Substitutions in a minibinder against an archaeal response regulatory domain

The target was a response regulatory domain-containing protein from Archaea.

Target sequence: MRVLAFEDSYDIESLLSSGNVDTNRLTIEQKWDSKDAIEMIKEFKPDILLLDHFMPPMKGLDVLREIILGVEKGELIRPQTIIGISSAGFANQAMLDAGADFAITKFNIANLEIWGEN

Starting binder sequence: SRDERVREVGRELVALARDFEADRAEALRHLRAAVREGDTVKTAEILIHIGEMIRYARVRTRSLLAQLQ

Predicted structure:
């Protein structure tokens, strides 16, 4: 299962491992900024995409909107699961409204059922 | 031209400032509500969010100003 994360402050593999996710079953790539995000999504072809909101140069919400437009135009294949990650719950709603499948605080990402373990 | 580069950076900085003010206004509305409700966990989360918002604006500003070098 291919995981691409755009997060500039926290190591996503470490957060998942600390929450008892078996990361050996995952192919994880993390980008510490959003530079060239659409190109990287096209090349990596993630099954699961994690998007932080406030990361330079492009906010995660804006990346998400470009993904949705690109999918509508047939320019990229939508990742199977898109997860908005933020520090505050109110910001999660904007990601859901824009088309994310889940939105959760970044410190709780291991709690999602998609990883197959508790 | 150099003049066009200055104008373009200026337009982008104005847009960034407007975007920051919208984000700040939204975050403050939620912060005031969380404080009024006495929800200390939500309050702390919103403060972290605001810190990330400020950091984003600072990084974007530095990057835009660097284009004038």
């Amino acid at each position: 299962m291919r995981v691409l994360a755009f997060e500039d402050s926290y190591d996503i593999e470490s957060l998942l491992s600390s929450g008892n996710v078996d990361t050996n079953r995952l192919t994880i790539e993390q980008k510490w900024d959003s530079k060239d995000a659409i190109e990287m999504i096209k090349e990596f072809k993630p099954d699961i995409l994690l998007l932080d909101h406030f990361m330079p140069p492009m906010k995660g919400l804006d990346v998400l909107r470009e993904i949705i437009l690109g999918v509508e135009k047939g320019e990229l294949i939508r990742p199977q699961t898109i997860i908005g990650i933020s520090s505050a719950g109110f910001a999660n709603q904007a990601m859901l409204d824009a088309g994310a499948d889940f939105a959760i605080t970044k410190f709780n990402i291991a709690n999602l059922e998609i990883w197959g373990e508790n | 031209s150099r003049d066009e580069r200055v104008r373009e950076v200026g337009r982008e900085l104005v847009a960034l400032a407007r975007d920051f003010e919208a984000d700040r206004a939204e975050a403050l509305r939620h912060l005031r509500a969380a404080v009024r409700e006495g929800d200390t966990v939500k309050t702390a989360e919103i403060l972290i969010h605001i810190g990330e918002m400020i950091r984003y604006a600072r990084v974007r500003t530095r990057s835009l100003l660097a284009q004038l070098q």

All structures and effects on binding described here are a model's predictions, not measurements.

The first mutant combined A57F and R60M in the binder's second helix. A57 had no steady target contact, while R60 lay against target P57 and hydrogen-bonded to its backbone. The pair pushed predicted binding upward, and the mutant became the incumbent, the design on which further substitutions were made. M60 touched target P56 and P57, whereas F57 made no steady contact. Methionine plausibly suited the nonpolar proline rings, although neither substitution was tested alone.

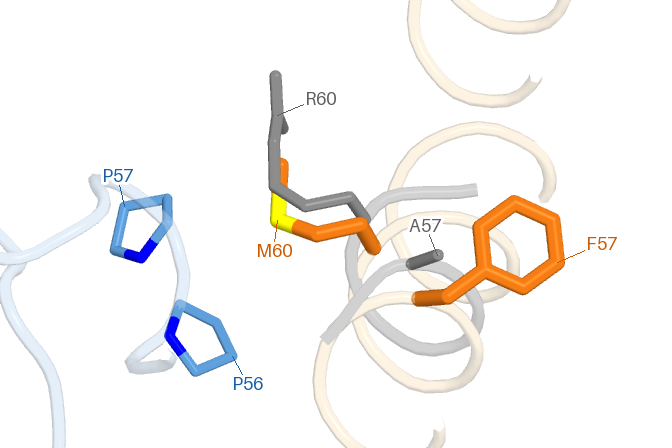
R60M and A57F near target P56 and P57, with old side chains gray, new ones orange and target residues blue. Only one of the repeated predictions is pictured each time, with dashes for its possible hydrogen bonds; the text goes by what most predictions agree on, which may be fewer bonds.

D23N and E26I changed the first helix, where D23 touched target F54 and formed a salt bridge with target K59, and E26 rested on target F90. By the model's reckoning, this mutant bound more weakly than the incumbent, and it was dropped. Both new residues kept their aromatic partners, but the bridge disappeared and binder E52 lost contact with target F54. Removing the charge opposite the lysine may have contributed.

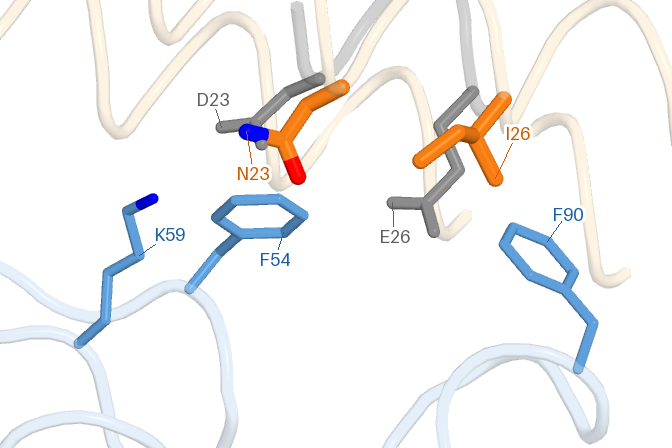
D23N and E26I with target F54, K59 and F90.

Next came H30V and Y56M. H30, in the first helix, touched target F90, and Y56, in the second, lay across target F54, M55, P56 and K59. The mutant showed greatly reduced predicted binding and was discarded. These contacts all survived, and M56 also reached target M58, so the contacts did not explain the loss. Flat rings may have fitted these surfaces better.

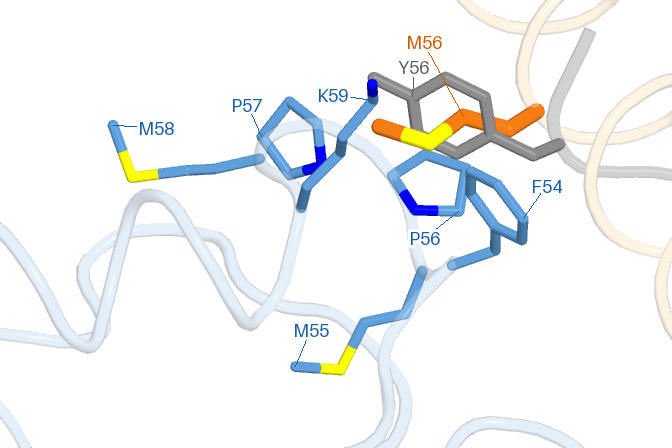
Y56M beside the target segment from F54 to K59.

E4R and A17S replaced first-helix residues that had no steady target contact. For predicted binding, the pair was inconsequential, and the incumbent stayed. Neither new residue engaged the target, which probably explained the indifference.

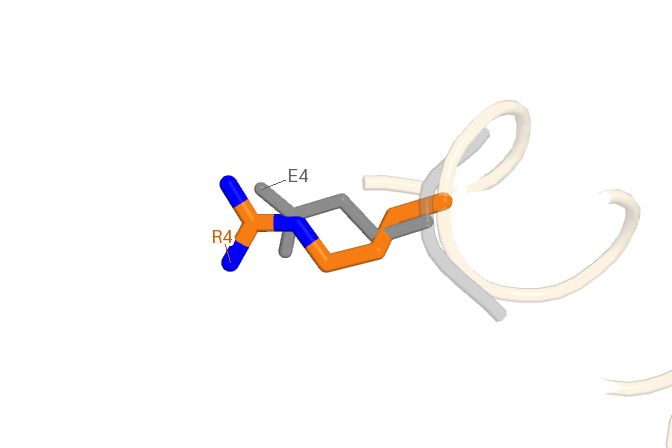
E4R, with no target residue near enough to be drawn.

H49F and R55H altered the second helix. H49 sat against target F54, A88 and F90, and R55 formed a salt bridge with target D8. The computed verdict was improvement, and both substitutions entered the incumbent. F49 kept the histidine's partners and added target H53 and A91, while H55 only grazed target D8 and binder I46 eased away from target F90. Fuller nonpolar packing by phenylalanine probably outweighed these losses.

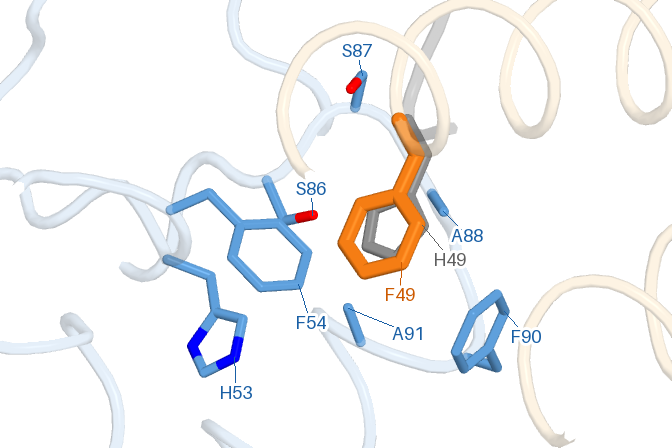
H49F among target H53, F54, A88, F90 and A91.

E45Q and H55R followed in the same helix, where E45 brushed target S87 and T105, and H55 lay at the edge of target D8. Adopting both was expected to leave binding about the same, so neither was kept. Q45 made only glancing contacts, and R55 regained the salt bridge and hydrogen-bonded to target S9. These polar links apparently added little here, unless E45Q offset them.

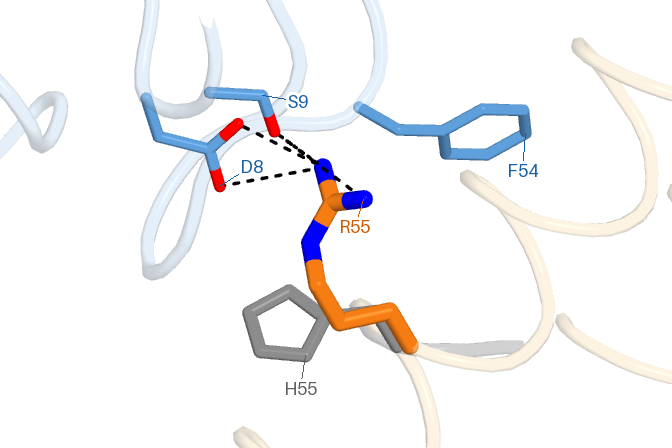
H55R with target D8, S9 and F54.

E45Q was then paired with R29A. E45 lightly touched target S87 and T105, and R29, in the first helix, had no steady partner on the target. The pair moved predicted binding essentially nowhere, leaving the incumbent in place. A29 stayed out of the interface, and Q45 skimmed target S87, A88 and T105. Two similar outcomes suggested that binder position 45 did not require a charge.

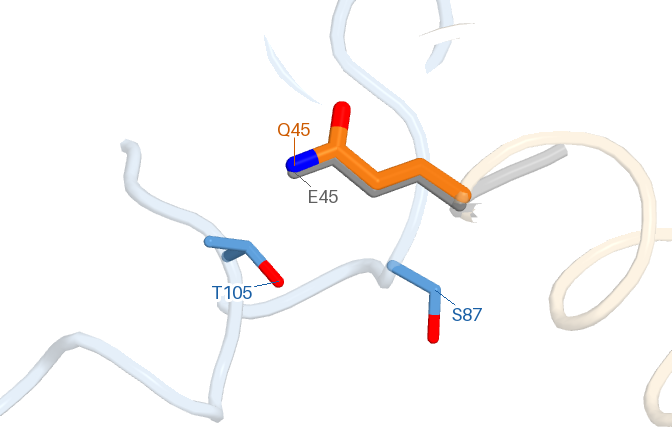
E45Q beside target S87 and T105.

A27L and V59W enlarged a residue in each helix. A27 scarcely reached target F90, and V59 rested on target P56. The model judged this mutant about as good a binder as the incumbent, which was retained. L27 now pressed against target F90 and W59 covered target P56 and P57, but binder M60 lost target P56. The added bulk may simply have traded one contact for others.

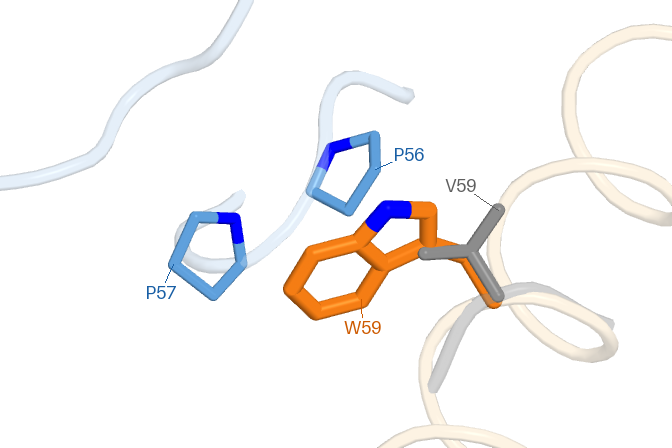
V59W beside target P56 and P57.

The next mutant carried E45L and F49W. E45 grazed target S87 and T105, while F49 nestled among target H53, F54, A88, F90 and A91. The mutant showed sharply reduced binding in the model and was rejected. L45 reached target F107, but W49 lost target H53 and A91, and binder H30, I48 and E52 lost their packing against target F90, S87 and F54, respectively. Tryptophan may have been too wide for the site, though leucine could also have shifted the helix.

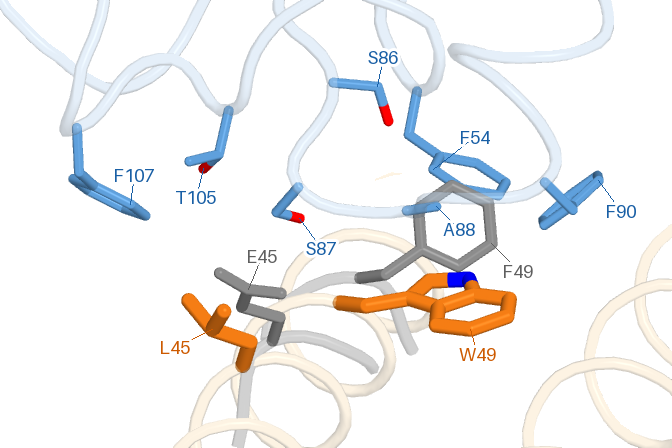
F49W and E45L with target F54, S87, A88, F90 and F107.

D23I and H30M returned to the first helix, where D23 met target F54 and K59, and H30 met target F90. For predicted binding, the pair was very harmful and was not kept. I23 and M30 still touched the phenylalanines, but the salt bridge to target K59 vanished, as did a hydrogen bond from binder Y56 to the backbone of target P57. As before, the aspartate's charge, the histidine's ring or both seemed to matter.

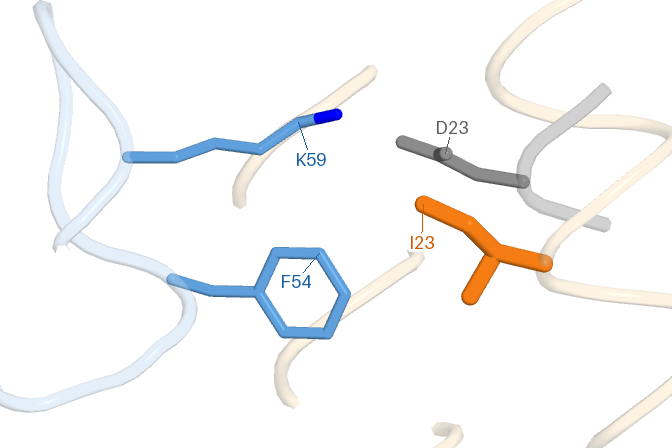
D23I beside target F54 and K59.

E26F and V59Y put aromatic rings where E26 had touched target F90 and V59 had touched target P56. The model's verdict was impairment, and the incumbent stood. Each ring kept its predecessor's partner, while binder I46 gained target F90 and binder M60 lost target P56. That last loss had been tolerated with V59W, so the contacts offered no clear cause, although both mutants lacking E26 had now fared worse.

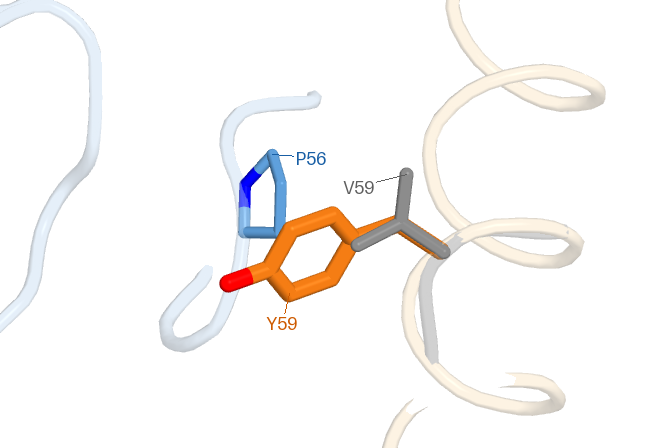
V59Y beside target P56.

D19N and E52Y removed an acid from each helix. D19 formed a salt bridge with target K59. E52 formed one with target K106, touched target F54 and lay near the like charges of target E7 and D52. Taking on both substitutions brought a large predicted loss of binding, and they were discarded. N19 hardly reached its lysine, Y52 kept only target F54, and binder I48 lost target F107. The bridges were probably worth more than any relief from repulsion.

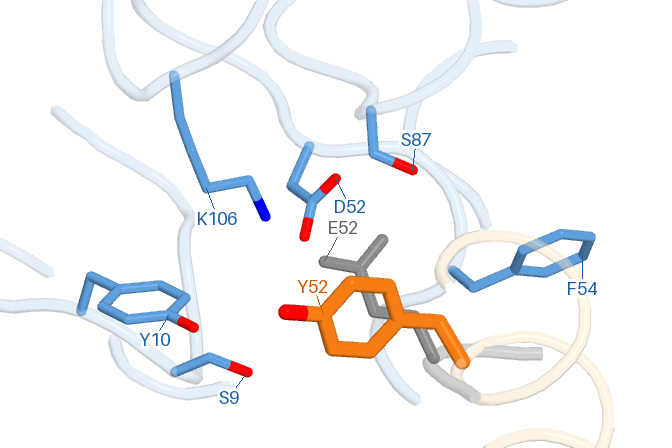
E52Y with target D52, F54, S87 and K106.

F49Y and Y56W exchanged aromatics for aromatics. F49 occupied the site between target F54 and F90, and Y56 lay along the target's F54 to K59 loop, hydrogen-bonding to the backbone of P57. The pair pushed predicted binding neither up nor down and was not adopted. Y49 kept all the phenylalanine's partners, and W56 covered the same loop, bonding instead to the backbone of target M55. Both positions appeared to accept a different ring that preserved the packing.

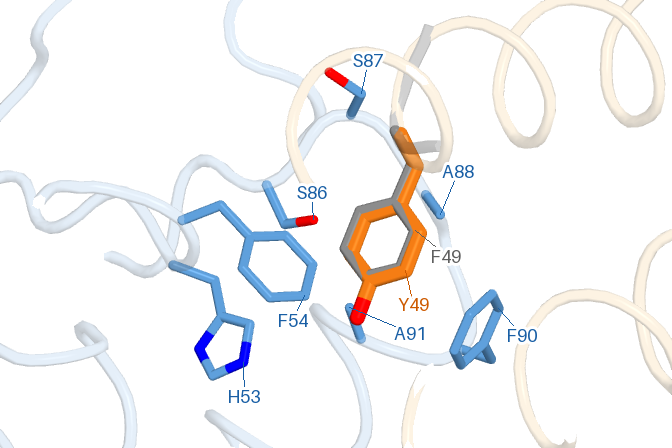
F49Y among target H53, F54, A88, F90 and A91.

F20R was combined with H55R. F20, in the first helix, had no steady target contact, and H55 just reached target D8. By the model's reckoning, the mutant was a stronger binder, and it became the incumbent. R55 again paired with target D8 and hydrogen-bonded to target S9, while R20 found no steady partner. Because the same links had brought no gain alongside E45Q, F20R may have helped indirectly, in a way the contacts did not reveal.

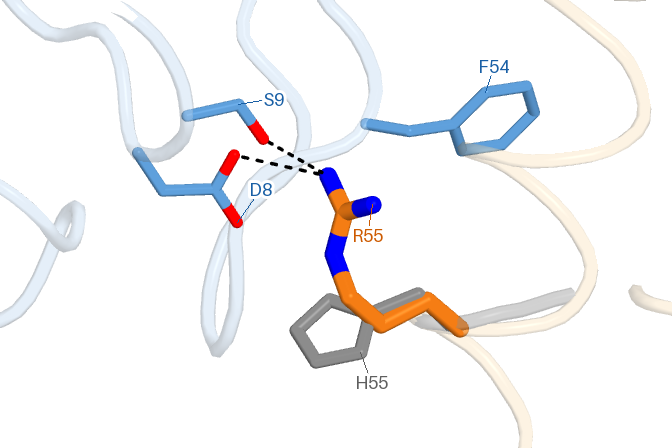
H55R near target D8, S9 and F54.

I46Y and E52M both fell in the second helix. I46 skimmed target A88 and F90, and E52 bridged to target K106 near target D52. The mutant showed far weaker predicted binding and was dropped. The model could not place it reliably, so its contacts were unknown. Like E52Y, E52M removed the charge facing the lysine, a plausible shared cause, though tyrosine might also have crowded the interface.

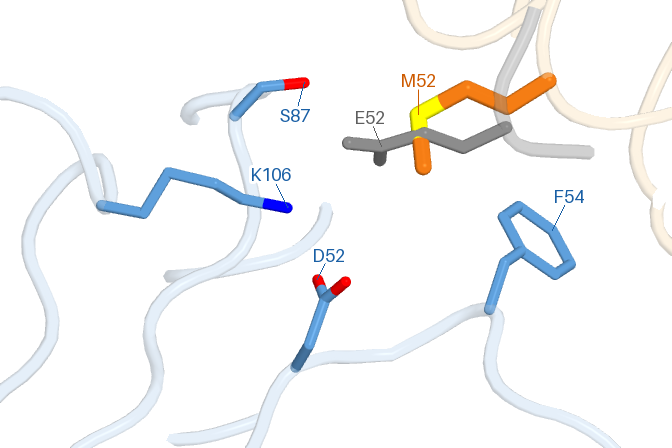
E52M overlaid on the incumbent's pose, with target D52, F54, S87 and K106.

E45T and M60F came next. In this incumbent E45 made a backbone hydrogen bond with target S87, and M60 rested on target P57. For modelled binding, the pair was severely harmful and was rejected. No dependable pose emerged. A β-branched threonine may have suited the helix poorly, or a rigid ring may have fitted the proline less well than flexible methionine.

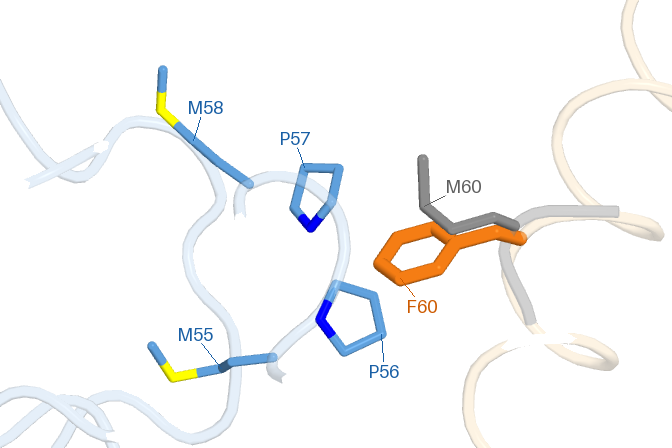
M60F overlaid on the incumbent's pose, with target M55, P56, P57 and M58.

E45Y was tried with M53V, also in the second helix. E45 had its backbone hydrogen bond with target S87, and M53 leaned on target F54. The predicted verdict was heavy impairment, and the incumbent remained. With the binding arrangement uncertain, excess bulk at binder position 45 and a short, branched residue at 53 were only possible explanations.

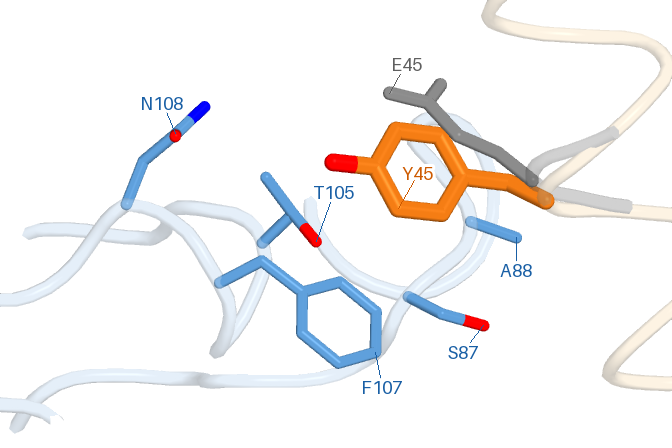
E45Y overlaid on the incumbent's pose, with target S87, A88, T105, F107 and N108.

F49I and R55M replaced the ring lying between target F54 and F90 and the arginine linked to target D8 and S9. The expected result of adopting them was a large loss of binding, so neither was carried forward. I49 missed target H53 and A91, binder M55 had no steady contact, and hydrogen bonds to target S87 and P57 disappeared. Since an earlier incumbent had managed without R55, poor filling by isoleucine seemed the likelier cause.

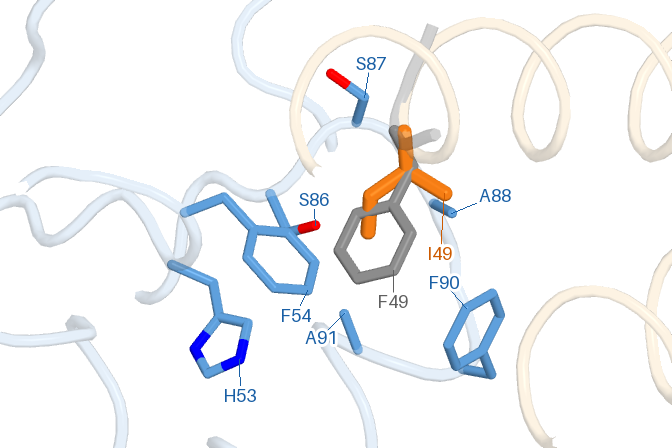
F49I among target H53, F54, S87, A88, F90 and A91.

F49R and M53L changed two residues that shared target F54, with F49 also contacting target H53, S87, A88, F90 and A91. The pair pushed predicted binding steeply downward, and the incumbent was kept. The model settled on no reliable pose. Burying a charge in a largely nonpolar site was probably costly, though a contribution from M53L could not be excluded.

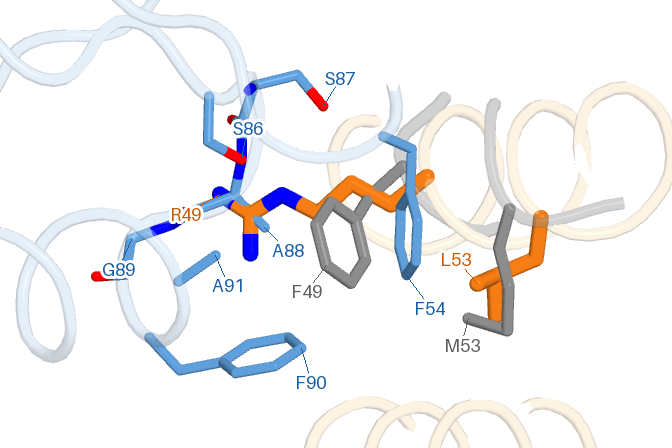
F49R and M53L overlaid on the incumbent's pose, with target F54, A88, F90 and A91.

The best design therefore carried F20R, H49F, A57F and R60M, with position 55 restored to arginine. It was predicted to bind far better than the starting binder, through a confidently modelled interface.

Final binder sequence: SRDERVREVGRELVALARDREADRAEALRHLRAAVREGDTVKTAEILIFIGEMIRYFRVMTRSLLAQLQ

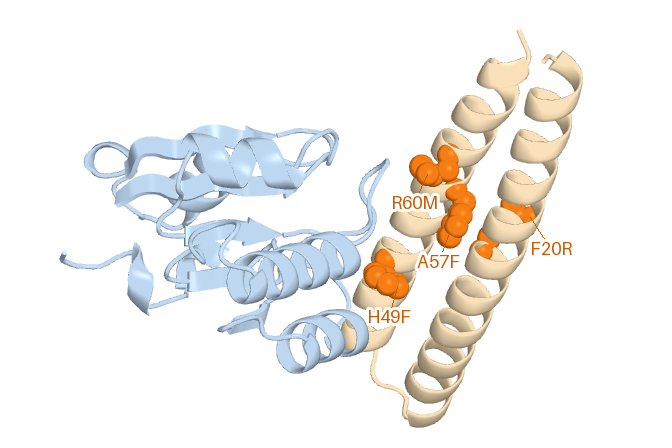
The final complex, with the target pale blue, the binder pale orange and side chains that differ from the start as orange spheres.

Against this target, the predictions favored an interface built on two aromatic binder residues. Position 49 did best with phenylalanine or tyrosine, which fitted between target F54 and F90 and reached target H53 and A91. Position 56 suited tyrosine or tryptophan, which covered the target's F54 to K59 loop and hydrogen-bonded to its backbone. Around them, the favored design set M53 against target F54, E26 and H30 against target F90, and V59 and M60 against the target prolines. It also placed acids opposite lysines, D19 and D23 facing target K59 and E52 facing target K106. R55 complemented target D8 but appeared more dispensable.

The predictions disfavored mutants with tryptophan, isoleucine or arginine at binder position 49, without a ring at 30 or 56, without the acids facing the lysines, or with E26 or M53 replaced. At position 45, only glutamine appeared in tolerated mutants, and extra bulk at 59 brought no gain. Because substitutions came in pairs, each of these preferences remained an inference, firmest where several mutants agreed.